Q: The target is the gntR-type HTH domain of BphR, an uncharacterized HTH-type transcriptional regulator from Paraburkholderia xenovorans.

Target sequence: RSLIEATFQRLRADIVEGRLAAGSRLAIEDLKSRYEVSGGTVREALSLLVANNLVQTQAQRGFHVTPM

Starting antibody Fv, numbered sequentially along each chain (H: heavy, L: light): VH: EVQLVESGGGLVQPGGSLRLSCAASGFNVRFQPIHWVRQAPGKGLEWVASINVFRRTTSYADSVKGRFTISADTSKNTAYLQMNSLRAEDTAVYYCARLEFFFESLSMWFHYWGQGTLVTVSS VL: DIQMTQSPSSLSASVGDRVTITCRASQSIGNNLAWYQQKPGKAPKLLIYSASYLLSGVPSRFSGSRSGTDFTLTISSLQPEDFATYYCQQLDIILNTATFGQGTKVEIK

The predicted pose of the binder on its target:
Amino acid sequence: RSLIEATFQRLRADIVEGRLAAGSRLAIEDLKSRYEVSGGTVREALSLLVANNLVQTQAQRGFHVTPM
Amino acid sequence: EVQLVESGGGLVQPGGSLRLSCAASGFNVRFQPIHWVRQAPGKGLEWVASINVFRRTTSYADSVKGRFTISADTSKNTAYLQMNSLRAEDTAVYYCARLEFFFESLSMWFHYWGQGTLVTVSS
Amino acid sequence: DIQMTQSPSSLSASVGDRVTITCRASQSIGNNLAWYQQKPGKAPKLLIYSASYLLSGVPSRFSGSRSGTDFTLTISSLQPEDFATYYCQQLDIILNTATFGQGTKVEIK
């Protein structure tokens, strides 16, 4: 299991369980702190979340938890 | 290194069946959706189907709904396209493809493609 | 459903020519469009993503732009290796579906 996959699963769990609210903004610096991983790991985990529609993106607005 | 390798193409009669395989390496199909895109001889690209294993969702083009089934075996890191009730118009090169995320634009696009496998549906 | 209408279907050009290919979306898609190059017997290759971003390693003679629902791929000075078929493509990441334009074949005059 890679650190990226582990971080993805931790993020997914927090989203599903509501600890990261639907529609809320996800800042890379906050996620680095929260999960104690590098910015590169956070970015890769976020890319997996986008691929799986748990996170959405908009230009200039960054990453957001997918609305309900 | 991300790689996708298609196999299972061949000659089949109308009404027949074939199963295509897309063997993936350099990433885990459990967490990355796989797409099938086909191209009939001398024609353009047509998106066919996708699977998101993690979300347990599949999507199909209208032209193949009810006849094709996309699936995956995560233990083999391989996606499959089961093609039933084949028609002459299903004759094509079939590619599997995966999206890459581009941080500069915050968007995903097909960066990774296999070499394709030819399916010929002919009497 | 979003339709992508690509024009022209083919064109003939000489080395050094400026080549322009257009793709029109049936509704607003923002910058959610990519351009691919395909040579005979090969898989498509991504050239430009999100309307105007050039993929690393793609020559700077390629550029992309958008005006409303009209998207343009431009090759500023056509080279021998640019004779190929070009496709625009829209992606729906929510539905996990995609739509390609019908392609533009660029041939030697």

A: All structures and binding outcomes here are computational estimates, and none has been measured.

Q: H:Arg55, in CDR-H2, rests against target Asn52 and hydrogen-bonds to its backbone. What does H:R55I do?

A: It is expected to hurt, so the starting design remains the baseline. Isoleucine still touches target Asn52, but its side chain cannot donate a hydrogen bond, which probably explains the loss.

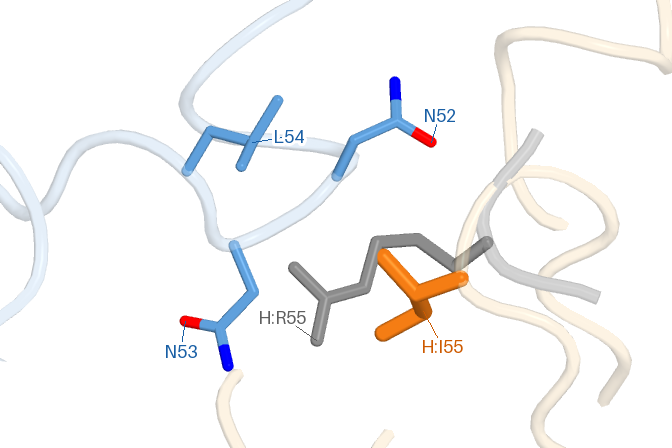
H:R55I beside target Asn52, Asn53 and Leu54, with the old side chain gray, the new one orange and target residues blue. Here and below, any dashes link polar atoms that lie close in one sampled model; the text goes by what most predictions agree on, which may be fewer bonds.

Q: H:Leu106, in CDR-H3, lies against target strand residues Thr57, Gly62 and Phe63, with a backbone hydrogen bond to Thr57. How does H:L106F fare?

A: It ranks lower. Phenylalanine keeps those contacts and reaches target Gln60 too, so the ring may simply fit this surface less well.

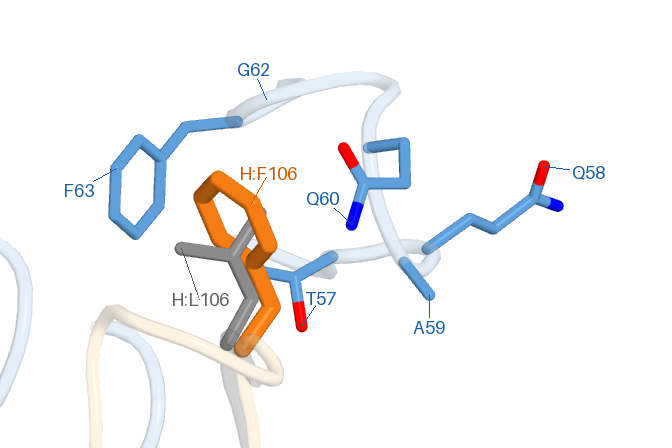
H:L106F with target Thr57, Gln60, Gly62 and Phe63.

Q: Back at H:Arg55 and its bond to the backbone of target Asn52, what about H:R55H?

A: Predicted affinity is far lower. No reliable binding pose emerges, so the new contacts are unknown. Histidine may be too short to replace arginine as a donor.

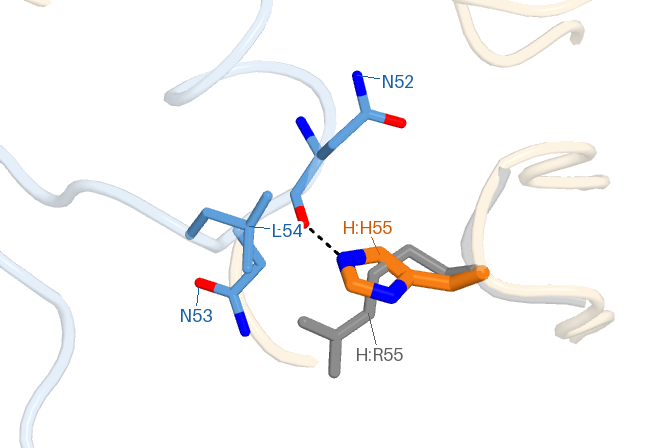
H:R55H near target Asn52, Asn53 and Leu54.

Q: H:Asn52, in CDR-H2, hydrogen-bonds to target Asn52 and the backbone of target Ala51. What happens with H:N52D?

A: This variant ranks far lower, and its placement on the target is uncertain. A negative charge facing a backbone carbonyl is a plausible cause.

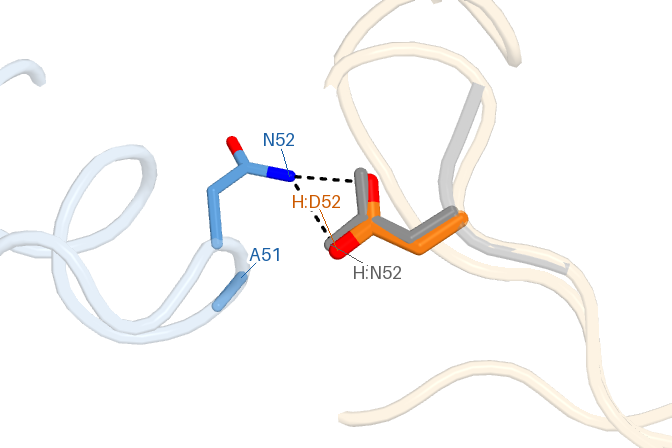
H:N52D alongside target Ala51 and Asn52.

Q: H:Phe101, in CDR-H3, contacts target Ser47, Val50, Thr57 and Phe63. And H:F101L?

A: Predicted affinity is higher, and this becomes the baseline. Leucine retains target Ser47 and Phe63, while H:Asn28 gains a hydrogen bond to target Glu5 and H:Phe31 meets target Leu48. The smaller hydrophobic side chain may let the binder settle better against the helices.

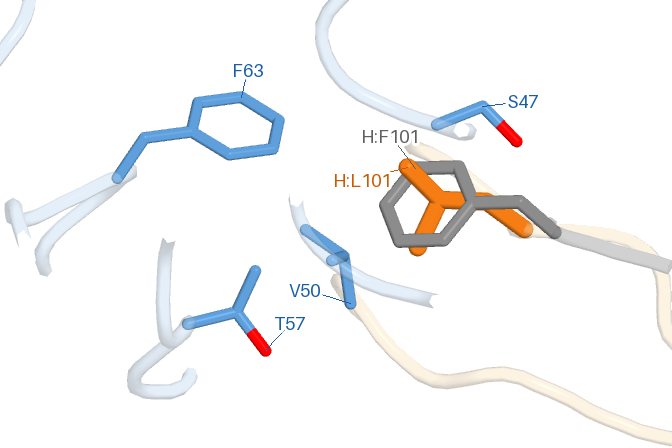
H:F101L among target Ser47, Val50, Thr57 and Phe63.

Q: What if H:Asn52, with its bonds to target Ala51 and Asn52, is changed by H:N52T?

A: That is expected to help, and it joins H:F101L in the baseline. Threonine loses both bonds and only grazes target Asn52, so the contacts don't explain the gain. A compact, uncharged residue may suit this spot.

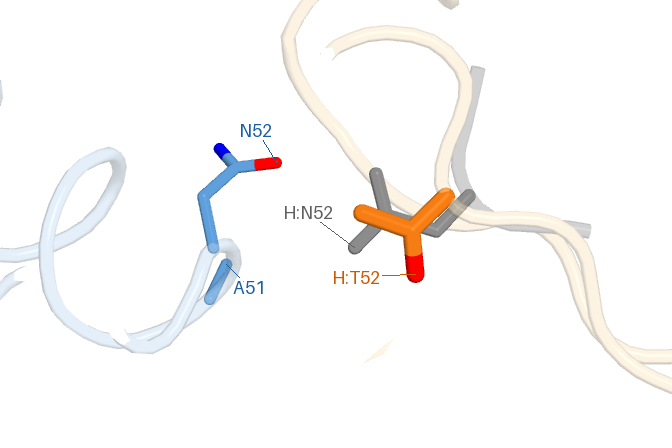
H:N52T next to target Ala51 and Asn52.

Q: H:Phe31, in CDR-H1, sits against target Glu5, Phe8 and Leu48, and its backbone hydrogen-bonds to target Asn52. What comes of H:F31Y?

A: The ranking is about the same, so phenylalanine stays. Tyrosine preserves those contacts and adds a hydrogen bond to target Gln9, which perhaps only replaces one with water.

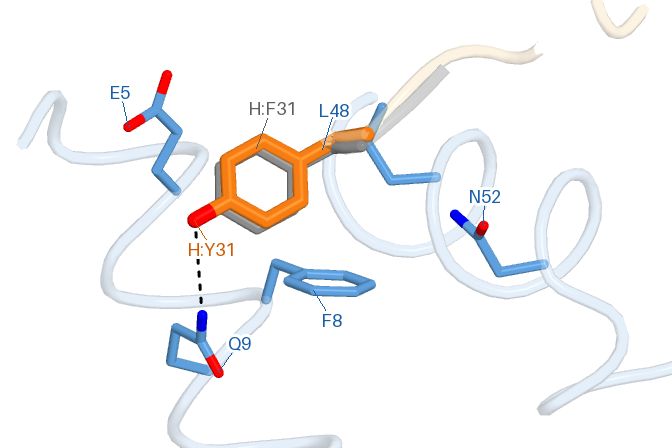
H:F31Y with target Glu5, Phe8, Gln9, Leu48 and Asn52.

Q: L:Ile93, in CDR-L3, has no consistent contact with the target. Does L:I93L matter?

A: Predicted affinity hardly moves, and the change is dropped. Leucine makes no lasting contact either, as might be expected of a similarly sized hydrocarbon.

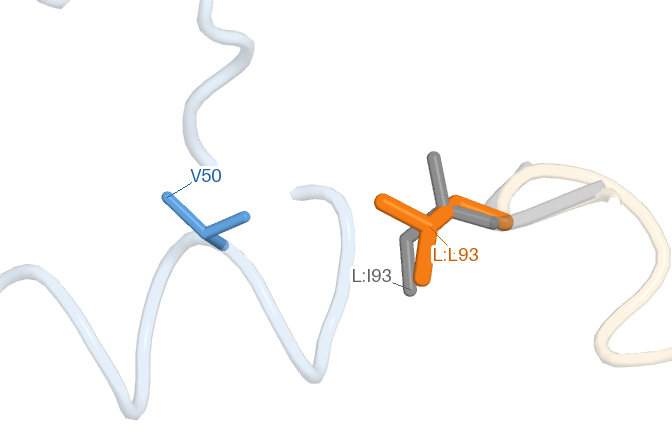
L:I93L and target Val50.

Q: And L:I93R, at that same unengaged position?

A: It ranks higher and enters the baseline. Arginine hydrogen-bonds to the backbone of target Val50, and its own backbone bonds to target Asn53. Its length and donor groups probably suit the end of this helix, where backbone carbonyls are available.

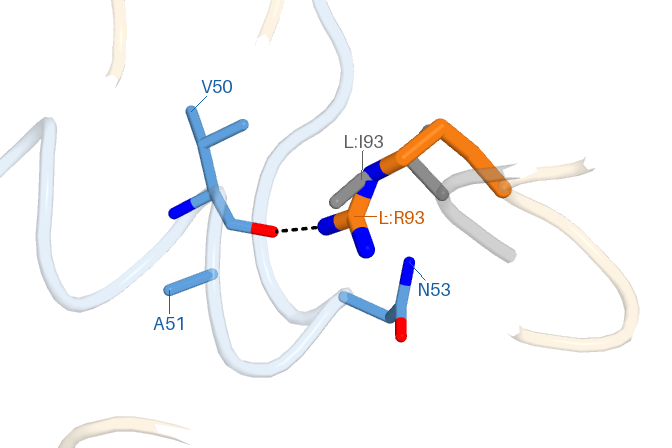
L:I93R near target Val50, Ala51 and Asn53.

Q: With L:Arg93 in place, H:Phe31 still touches target Glu5, Phe8, Leu48 and Asn52. How does H:F31Y do now?

A: Again it ranks about level, and the baseline stands. The same contacts persist and the bond to target Gln9 reappears, suggesting that the ring matters more than the hydroxyl.

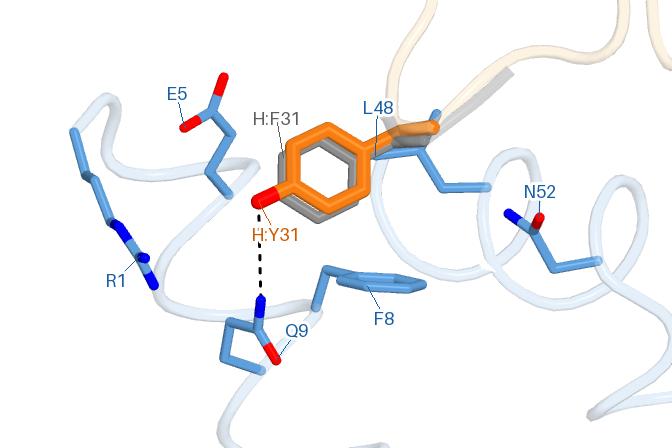
H:F31Y beside target Arg1, Glu5, Phe8, Gln9, Leu48 and Asn52.

Q: H:Asn28, in CDR-H1, now only brushes target Glu5. What is the effect of H:N28R?

A: Predicted affinity is essentially unchanged, so asparagine remains. Arginine lies against target Glu5 and forms a salt bridge, but the cost of shedding water and ordering a flexible side chain may cancel the benefit.

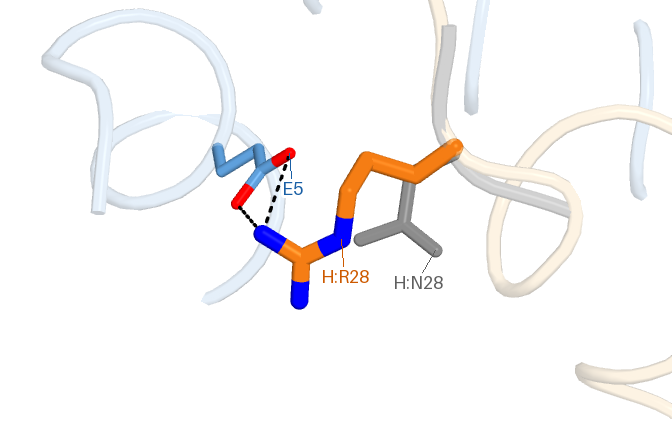
H:N28R with target Glu5.

Q: Returning to H:Leu106, on target Thr57, Gly62 and Phe63, how about H:L106W?

A: The change is expected to hurt. Tryptophan keeps the packing and backbone bond, and extends to target Ala59 and Gln60. As with phenylalanine, covering more surface apparently does not mean fitting better.

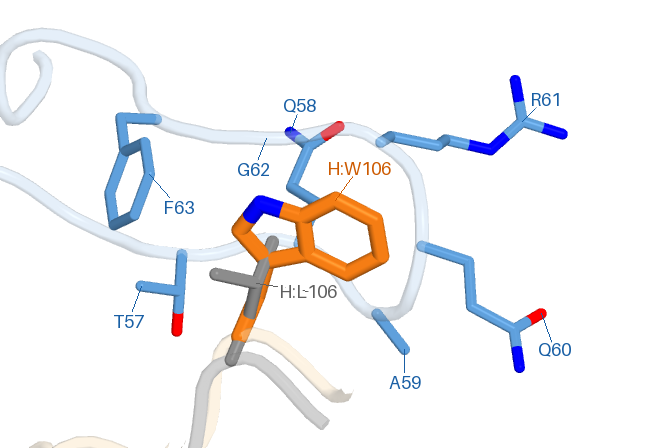
H:L106W along target residues Thr57 to Phe63.

Q: And H:L106I, against those same three target residues?

A: It ranks lower too. Isoleucine makes the same contacts as leucine, including the backbone bond, so they don't explain the drop. Taken together, the substitutions suggest a preference for leucine's particular shape.

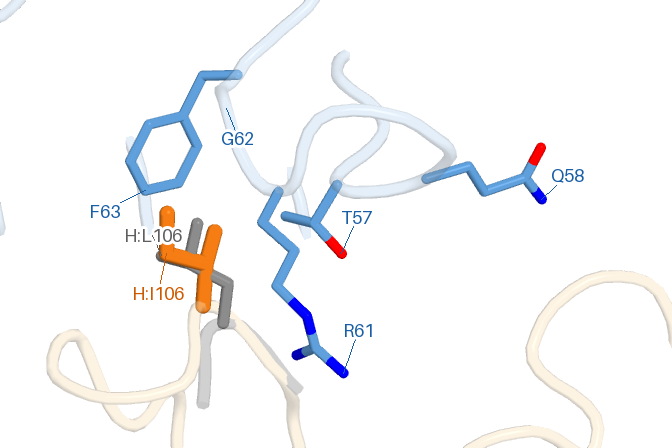
H:L106I with target Thr57, Gln58, Arg61, Gly62 and Phe63.

Q: In the baseline, H:Leu101 touches target Ser47, Val50 and Phe63. What does H:L101E do?

A: Predicted affinity is much lower. The binder takes a different pose, with glutamate against target Phe8 and Leu48 and hydrogen-bonded to target Asn52. The original, largely hydrophobic site probably cannot accommodate a charge.

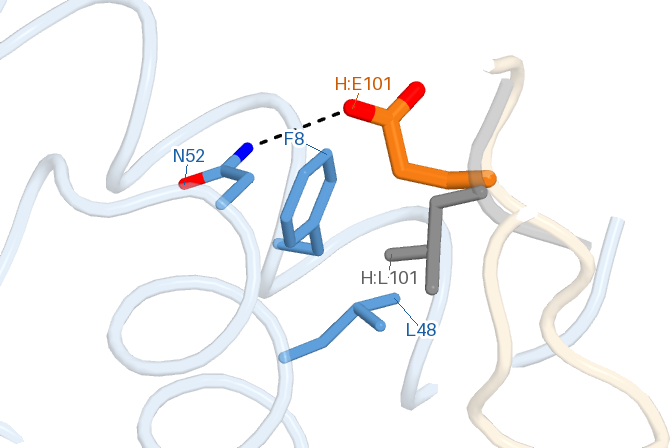
H:L101E near target Phe8, Leu48 and Asn52, with the old binder laid onto the new pose.

Q: H:Phe103, in CDR-H3, leans on target Arg43 and Phe63. What follows from H:F103V?

A: It is expected to hurt badly. Valine has no stable target contact, and H:Leu101 loses target Val50, although L:Arg93 gains a hydrogen bond to target Asn53. The ring probably anchors the loop, since it can pack against both an arginine and another aromatic.

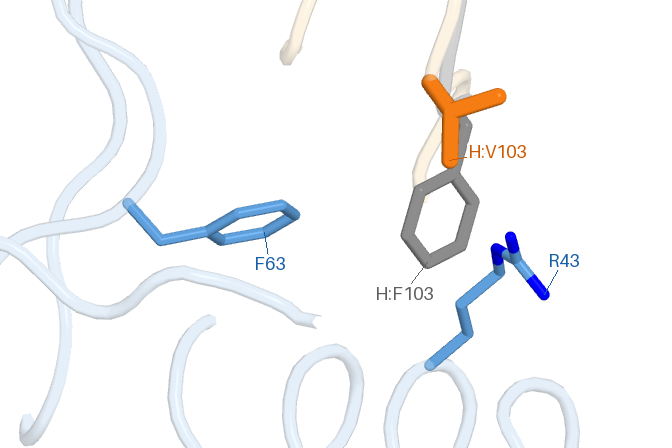
H:F103V with target Arg43 and Phe63.

Q: What about H:F31V, where phenylalanine covers target Glu5, Phe8 and Leu48?

A: The variant ranks lower. Valine holds target Phe8, Leu48 and the backbone bond to target Asn52, but loses target Glu5, which forms a salt bridge with H:Arg30 instead. That seems not to compensate for the missing ring.

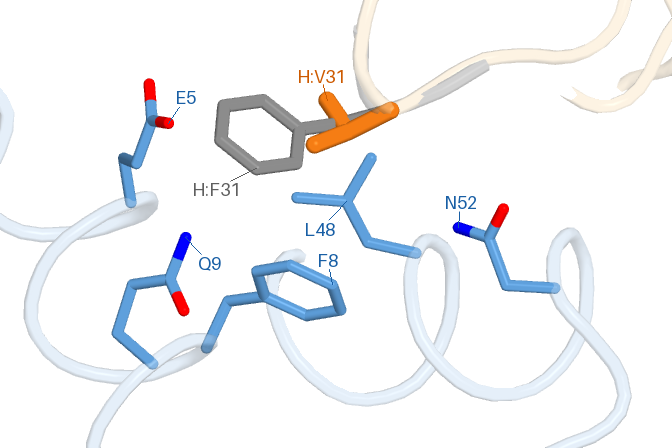
H:F31V amid target Glu5, Phe8, Gln9, Leu48 and Asn52.

Q: H:Phe54, in CDR-H2, contacts target Phe8, Arg12 and Asn52. How does H:F54V compare?

A: Predicted affinity is similar, and phenylalanine is kept. Valine reaches all three residues, though H:Arg55 no longer packs against target Asn52. A smaller hydrophobic group appears sufficient here.

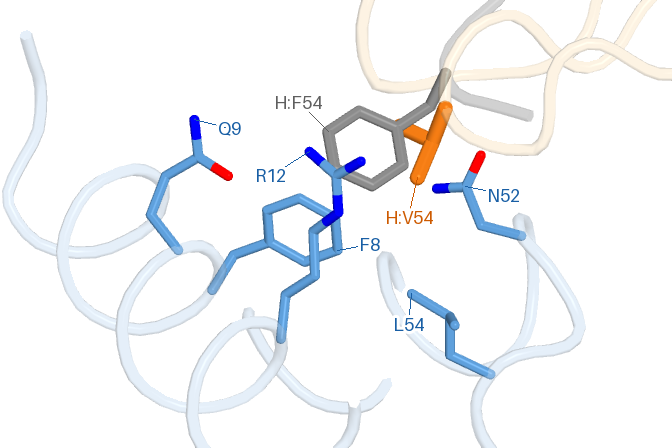
H:F54V beside target Phe8, Arg12 and Asn52.

Q: And H:F103E, replacing the ring that meets target Arg43 and Phe63?

A: It ranks lower, leaving the baseline as it is. Glutamate forms a salt bridge with target Arg43 but gives up target Phe63, and H:Leu101 again loses target Val50. The charge pair may explain why the drop is smaller than with valine, yet it seems a poor substitute for aromatic packing.

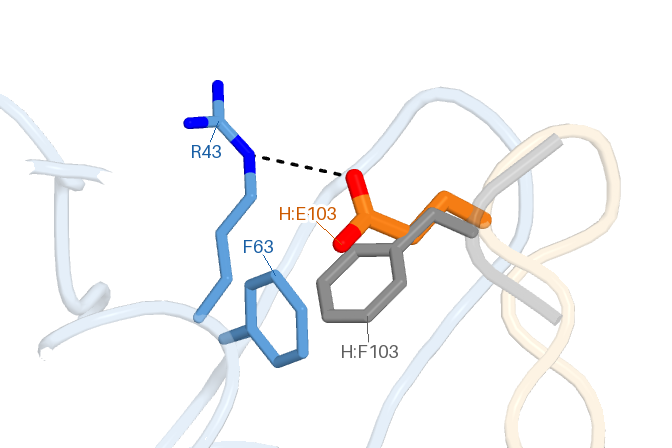
H:F103E alongside target Arg43 and Phe63.

Q: Which design is best overall?

A: The one carrying H:F101L+H:N52T+L:I93R. It ranks far higher than the start, and its interface is predicted with confidence.

Final sequence: VH: EVQLVESGGGLVQPGGSLRLSCAASGFNVRFQPIHWVRQAPGKGLEWVASITVFRRTTSYADSVKGRFTISADTSKNTAYLQMNSLRAEDTAVYYCARLELFFESLSMWFHYWGQGTLVTVSS VL: DIQMTQSPSSLSASVGDRVTITCRASQSIGNNLAWYQQKPGKAPKLLIYSASYLLSGVPSRFSGSRSGTDFTLTISSLQPEDFATYYCQQLDRILNTATFGQGTKVEIK

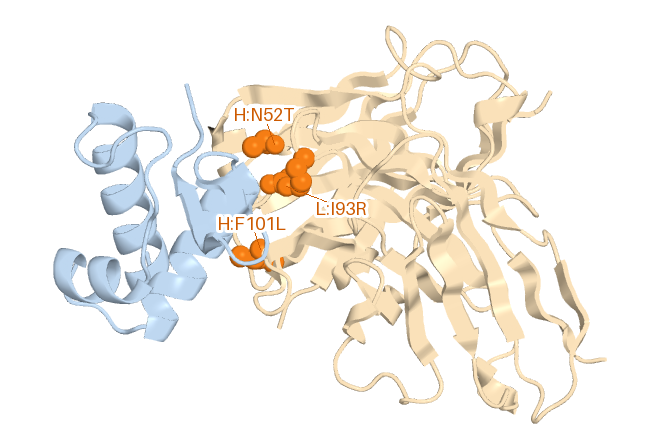
The whole final complex, with the target pale blue, the binder pale orange and side chains that differ from the start as orange spheres.

Q: What does this target want from a binder?

A: The predictions favor hydrophobic packing around target Phe63, supplied by leucine at H:101, phenylalanine at H:103 and leucine at H:106, whose backbone also bonds to target Thr57. Against target Glu5, Phe8 and Leu48 they favor an aromatic ring at H:31, while H:54 tolerates valine. Around target Val50 to Asn53, they favor arginines at H:55 and L:93 that bond to the target backbone, with a small, neutral threonine at H:52.

They disfavor acidic residues at H:52, H:101 and H:103, valine at H:31 or H:103, isoleucine or histidine at H:55, and aromatics or isoleucine at H:106. Extra polar bonds to target Glu5 or Gln9 bring no clear predicted gain on their own, so how well a side chain fits appears to matter more than how many residues it touches.